Fitting a nanobody to a plant C2 domain

An arginine on one of the target's beta strands makes an unusual meeting point: the starting nanobody offers it a tyrosine, an aspartate and, despite the matching charge, an arginine of its own. The target is a C2 domain-containing protein from flowering plants (Mesangiospermae). All structures and binding effects described here come from computation, and none has been measured in a laboratory.

Target sequence: MPGTTYRCFSCLRVVSLVPLQLATAQGYAHRVKIEPSSLQYAILRHRRSASPTSVLQAMVPEMLGLLKVKVQRGFNLAVRDFWSSDPYVIVKMGKQKLKTRVVRRNTNPVWNEELTLSVEDPNLPVRLEVFDKDTFSLDDPMGRAEFDIRMLVEAVKMKLEGLPNGTIITTVTPCRKNCLAEVSRVYWSDGEVFQDLILRLRDVERGEVELKLRWVSTQSSRDL

Starting nanobody: EVQLVESGGGLVQPGGSLRLSCTTSTSLFSEFTMGWYRQAPGKQRELVASIFSSGRARYADSMKGRFTISRDNARNTVFLEMNNLTTEDTAVYYCNARRGPWSPDDYDYWGQGTQVTVSS

Predicted complex (target, then binder):
Amino acid sequence: MPGTTYRCFSCLRVVSLVPLQLATAQGYAHRVKIEPSSLQYAILRHRRSASPTSVLQAMVPEMLGLLKVKVQRGFNLAVRDFWSSDPYVIVKMGKQKLKTRVVRRNTNPVWNEELTLSVEDPNLPVRLEVFDKDTFSLDDPMGRAEFDIRMLVEAVKMKLEGLPNGTIITTVTPCRKNCLAEVSRVYWSDGEVFQDLILRLRDVERGEVELKLRWVSTQSSRDL
Amino acid sequence: EVQLVESGGGLVQPGGSLRLSCTTSTSLFSEFTMGWYRQAPGKQRELVASIFSSGRARYADSMKGRFTISRDNARNTVFLEMNNLTTEDTAVYYCNARRGPWSPDDYDYWGQGTQVTVSS
């Protein structure tokens, strides 16, 4: 059993995009408060919509972009159901939680499923958990891992163009402080930046998961 | 356009051995993760072994330590040595290549397969 949880990524920085006092019972008082926060003041100056959705968007943390996490496959995942497992993957970042479909009776599953995260702070770790789907009890854990996306985001900031597809921009090497099982490559292809990850699962006797990351900038996101 | 050509399959008696080869035409072979999969009639294709560009090999647990994957980057070839074969190893064996996860169309490259038949 692993003793101390070895953190694969610990440089967590939460950008304080303070939720305004919109959740209080005082109605719209938060929008008129003098100097309660710079975010609230900016929201009041830019809000022309009567739509509650527009107000809620102005209250949510500022989005940097979208992270597409393709959960490709697992390898030699732990056995939890008689002779096999029914694995699925949960991916978390901040308050977001997404999961893949279940692949039944397979410890070498192929999901090839793309999950989308909204990214406010690129320094937050992305956490991954693998579970066995149980019919008669709570799902059994099959290990976990985490990774950071800073190198991916830094590569996007370079705004590279005109490179041969598959050009490697940078690499991240396995070490004790990360969950990498192999060198992770950040690469450019046809105007997009990708990163491959092979993660060794922690808190479990075995198993690896393969991911492919892609960054998507949106019109509503802040500039990098 | 990565082309993969498997060879070395055939008929072998139980307890016998075979060595499969897979050669690729691409000059980028050393960047690929190479693998062997197999598919028996009526069954799903399953992983047998893979080998990273680093040379680190992975084997599906079900192979019982009887199989060895290796690569020769100078000859753009990946091998699978199969020992102590049983009738349960009868399948079409496919070579697989992934040039890291970079591909814009997200596809693995596959060979046409080579038949391995274990029969007395």

Numbering runs sequentially along each chain, with no antibody scheme. The target's arginine is R73, met by the binder's framework Y37 and by R98 and D108 of its CDR3 loop. CDR2 lies against the target's F75, E182, I198, E208 and E210. Each variant is built on the incumbent, the best design so far, and compared with it. All edits are to the binder.

The first variant, E31L with D108G, is a poorer predicted binder. E31, in CDR1, only grazed the target's R185, while D108 formed a salt bridge with R73. Losing that bridge is a plausible cause, but the edits come together and the variant has no reliable pose to inspect. Neither is kept.

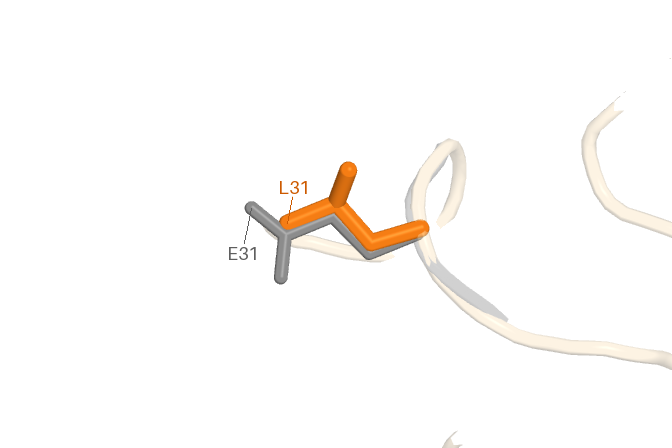
E31L overlaid on the earlier pose, with no target residue near enough to draw; close-ups show old side chains in gray, new ones in orange and target residues in blue. Each close-up shows one of several predicted models, with close polar atoms joined by dashes; a bond that most other predictions lack is treated as absent in the text.

S103W, in CDR3, is predicted to be neutral. The serine's backbone hydrogen-bonded to the target's K212, which the tryptophan merely brushes, and the binder's D106 loses its salt bridge to the same lysine. These links to K212 seem dispensable, but the ring brings no advantage, so serine stays.

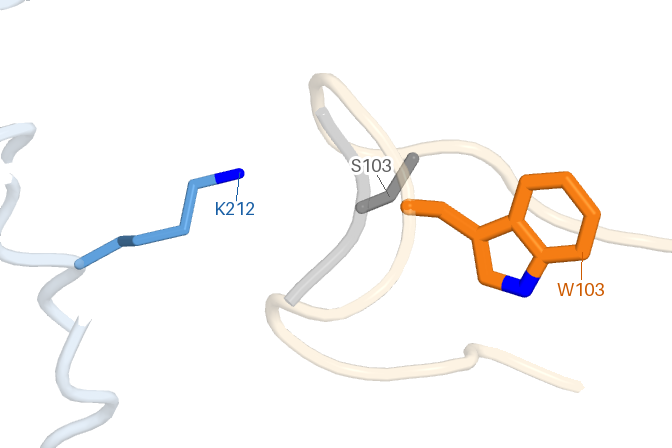
S103W beside the target's K212.

R99G and Y107N together outperform the incumbent in silico. Neither CDR3 position holds a steady target contact before or after, although the binder's E31 gains a salt bridge with the target's R185. Shedding two large side chains may let the loop settle differently, but the contacts do not settle the cause. Both edits are carried forward.

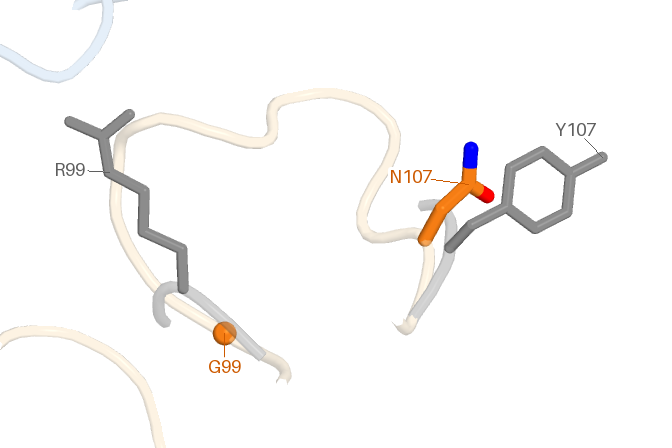
R99G and Y107N, with the old binder overlaid on the new pose and no target residue near enough to draw.

Combining E31R with F52L is predicted to improve binding. Position 31 gives up its bridge to R185, and the arginine instead hydrogen-bonds to the backbone of the target's G166 and lies against I168. In CDR2, leucine packs against the target's E182 and I198 just as phenylalanine did, so that spot apparently needs no aromatic ring. The binder's D61 also gains a backbone hydrogen bond to the target's N76. The credit cannot be divided, and the pair joins the incumbent.

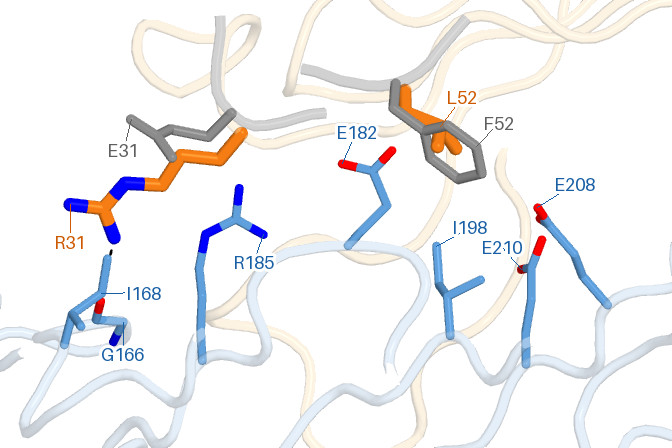
E31R and F52L among the target's G166, I168, E182, R185, I198, E208 and E210.

With R58S and G99Y, the design underperforms badly in silico. R58, in CDR2, rested on the target's F75 and formed salt bridges with E208 and E210, a reach and charge that serine lacks. G99 lay just within touch of the target's D196, where a tyrosine might crowd the loop. No dependable pose emerges, either edit could be responsible, and both are dropped.

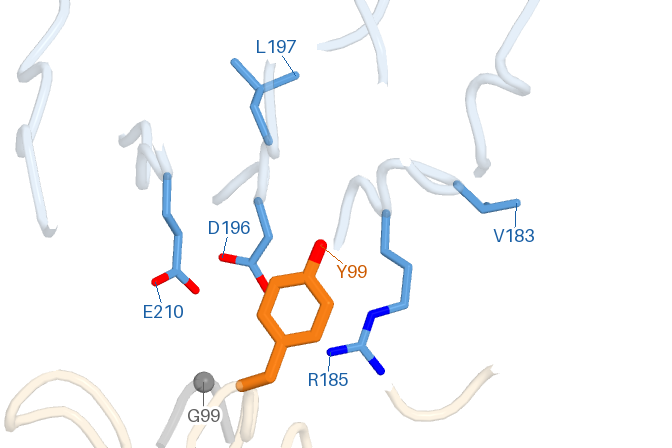
G99Y with the target's V183, R185, D196, L197 and E210.

L52H is predicted to be strongly deleterious. Leucine packed against the target's E182 and I198, and with histidine the complex cannot be placed with confidence. Since phenylalanine also fitted here, the trouble is more likely polarity than size: histidine's ring nitrogens need hydrogen-bond partners that an isoleucine cannot supply. Leucine remains.

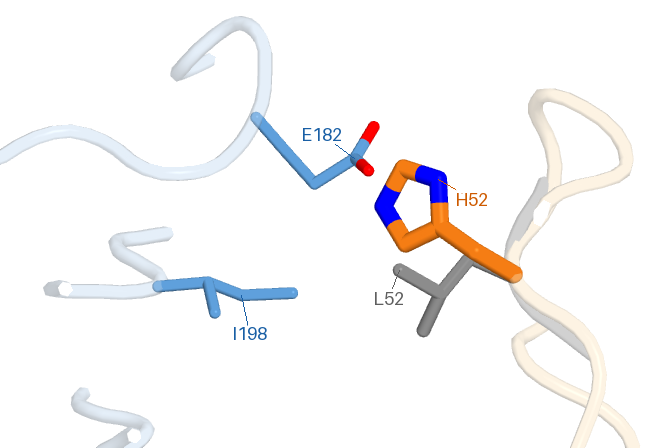
L52H overlaid on the earlier pose, next to the target's E182 and I198.

The pairing of S54Y and P104Q gives a poorer predicted binder. In CDR2, S54's hydrogen bond to the target's E182 gives way to tyrosine packing on E182, V183 and R185. In CDR3, glutamine keeps the proline's contact with the target's F194 and adds a hydrogen bond to E192. Meanwhile the framework's L47 loses touch with the target's N108. The new contacts may come at the cost of a shifted fit or a floppier loop, and the variant is set aside.

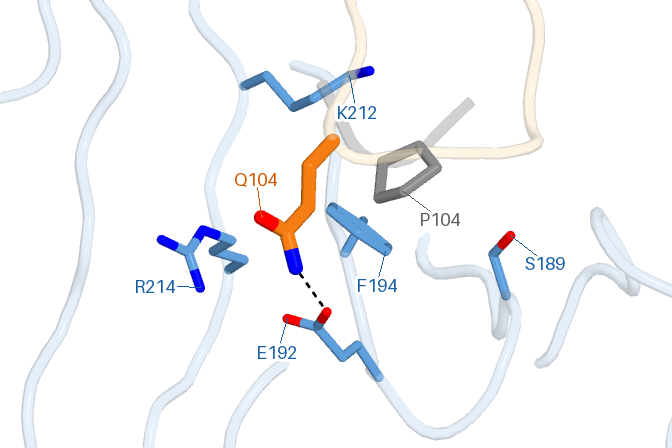
P104Q near the target's S189, E192, F194, K212 and R214.

S54Q leaves predicted binding about where it was. Glutamine trades the serine's hydrogen bond for glancing contact with the target's E182, V183 and R185, and the binder's D106 loses its bridge to K212. A flexible polar side chain thus seems tolerated even without the bond to E182. The incumbent keeps serine.

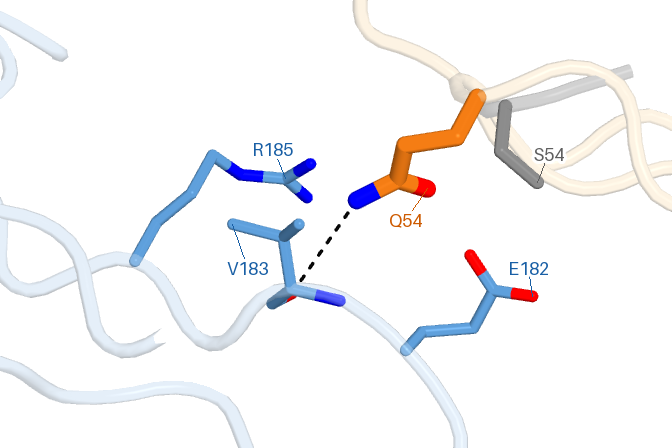
S54Q alongside the target's E182, V183 and R185.

R98Y is predicted to be beneficial. The binder's arginine formed a salt bridge with the target's E210, but it also pressed against the positively charged R73. Tyrosine packs on both and hydrogen-bonds to E210, probably relieving the repulsion while still serving the glutamate. New hydrogen bonds also join the binder's N96 to the target's R73, the backbone of its D106 to K70, and its D108 to N112. This becomes the incumbent.

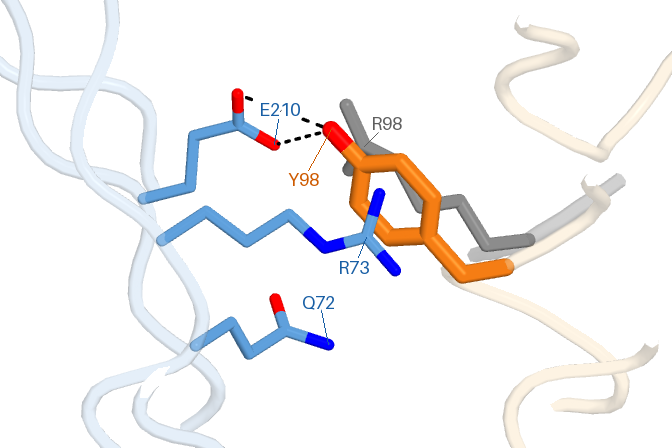
R98Y with the target's Q72, R73 and E210.

R58T, made alone, is predicted to impair binding severely. No trustworthy pose remains once the arginine's contacts with the target's F75, E208 and E210 are taken away. Threonine, like the earlier serine, is presumably too short and lacks the charge to replace them, so it is rejected.

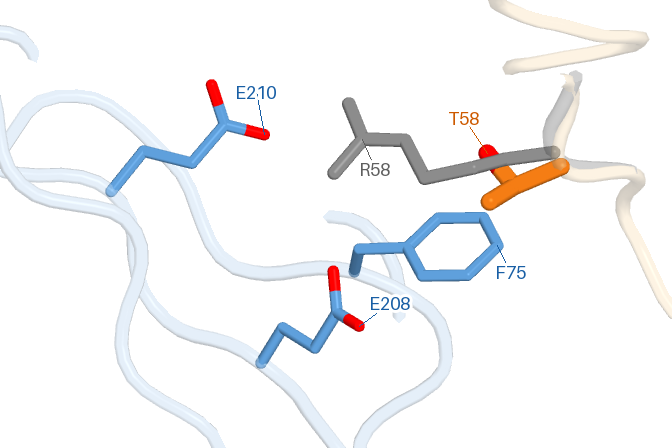
R58T overlaid on the earlier pose, facing the target's F75, E208 and E210.

R58F yields a far poorer predicted binder, again with an uncertain pose. A phenyl ring could in principle pack on the target's F75, but it offers nothing to E208 and E210. With small polar and large aromatic replacements both falling short, positive charge is the likeliest requirement. R58 stays.

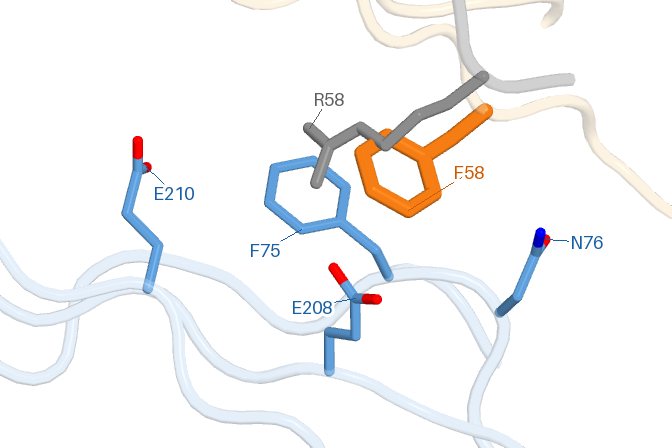
R58F near the target's F75, N76, E208 and E210.

On its own, S54Y underperforms the incumbent by a wide margin in silico. It replaces the serine that hydrogen-bonds to the target's E182, and the resulting pose is unreliable. Glutamine lost that bond at no evident cost, so the rigid bulk of tyrosine is the better suspect. That would also fit its earlier pairing with P104Q, though on a different incumbent. The edit is discarded.

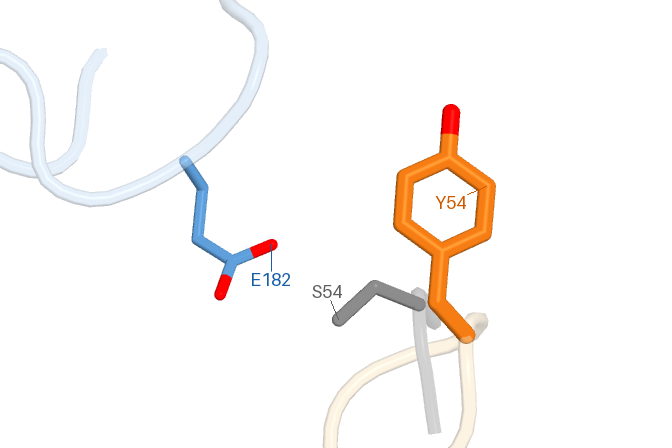
S54Y overlaid on the earlier pose, beside the target's E182.

Making R56K and W102D together is predicted to be highly deleterious. R56, in CDR2, formed salt bridges with the target's E182 and E208, and lysine keeps the charge but may not span both. W102, in CDR3, hydrogen-bonded through its backbone to the target's S189, and aspartate would bring negative charge toward the target's D196. With no convincing pose, these remain guesses, and neither edit is adopted.

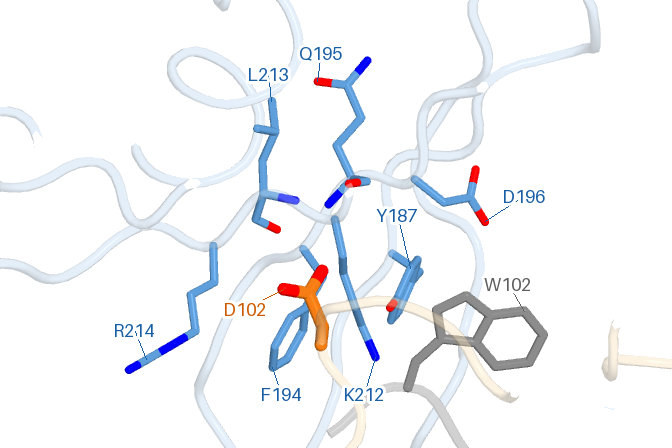
W102D overlaid on the earlier pose, among the target's Y187, F194, Q195, D196, K212, L213 and R214.

W102A produces a better predicted binder. Alanine keeps the backbone hydrogen bond to the target's S189, suggesting that the indole ring was unnecessary and that its removal alone did not sink the previous variant. Elsewhere, the binder's Y37 gains packing on the target's V110, while its Y59 and D61 lose hydrogen bonds to N76. This mixed exchange does not clearly explain the gain. The edit is kept.

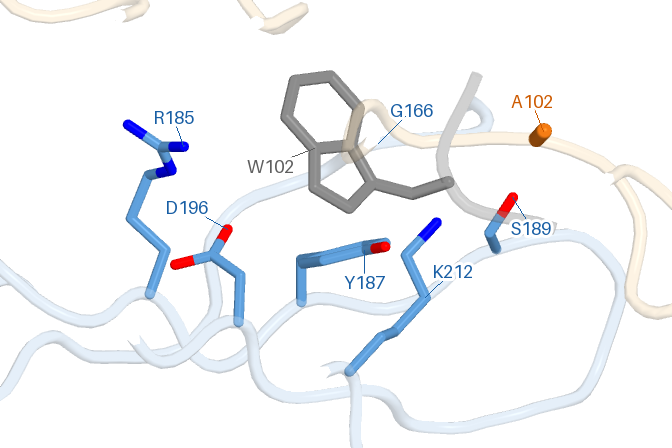
W102A with the target's G166, R185, Y187, S189, D196 and K212.

That variant is the best overall. Carrying E31R, F52L, R98Y, R99G, W102A and Y107N, it is a far better predicted binder than the start, and its interface is modelled with confidence.

Final nanobody: EVQLVESGGGLVQPGGSLRLSCTTSTSLFSRFTMGWYRQAPGKQRELVASILSSGRARYADSMKGRFTISRDNARNTVFLEMNNLTTEDTAVYYCNAYGGPASPDDNDYWGQGTQVTVSS

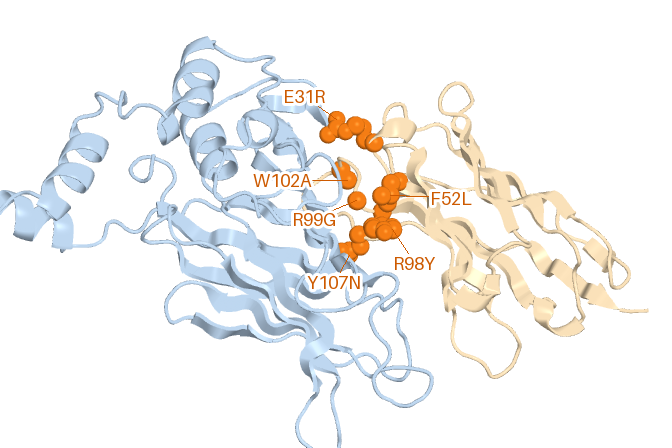
The whole final complex, with the target pale blue, the binder pale orange and side chains that differ from the start as orange spheres.

For this target, the predictions favor a CDR2 that answers the acidic E182, E208 and E210 with arginines. The case is strongest for the binder's R58, which also covers the target's F75, while R56 was only changed in company. Position 52 suits a hydrophobic side chain against the target's I198, and position 54 a serine or glutamine beside E182. Around the target's R73, they favor a neutral tyrosine at binder position 98, supported by Y37, N96 and the negative D108. Alanine serves at 102, where the backbone makes the contact. R31, G99 and N107 belong to the favored design too, though each arrived as half of a pair.

The predictions argue against giving up the charge at binder position 58, putting histidine at 52 or tyrosine at 54, and pressing a positive side chain from position 98 against the target's R73.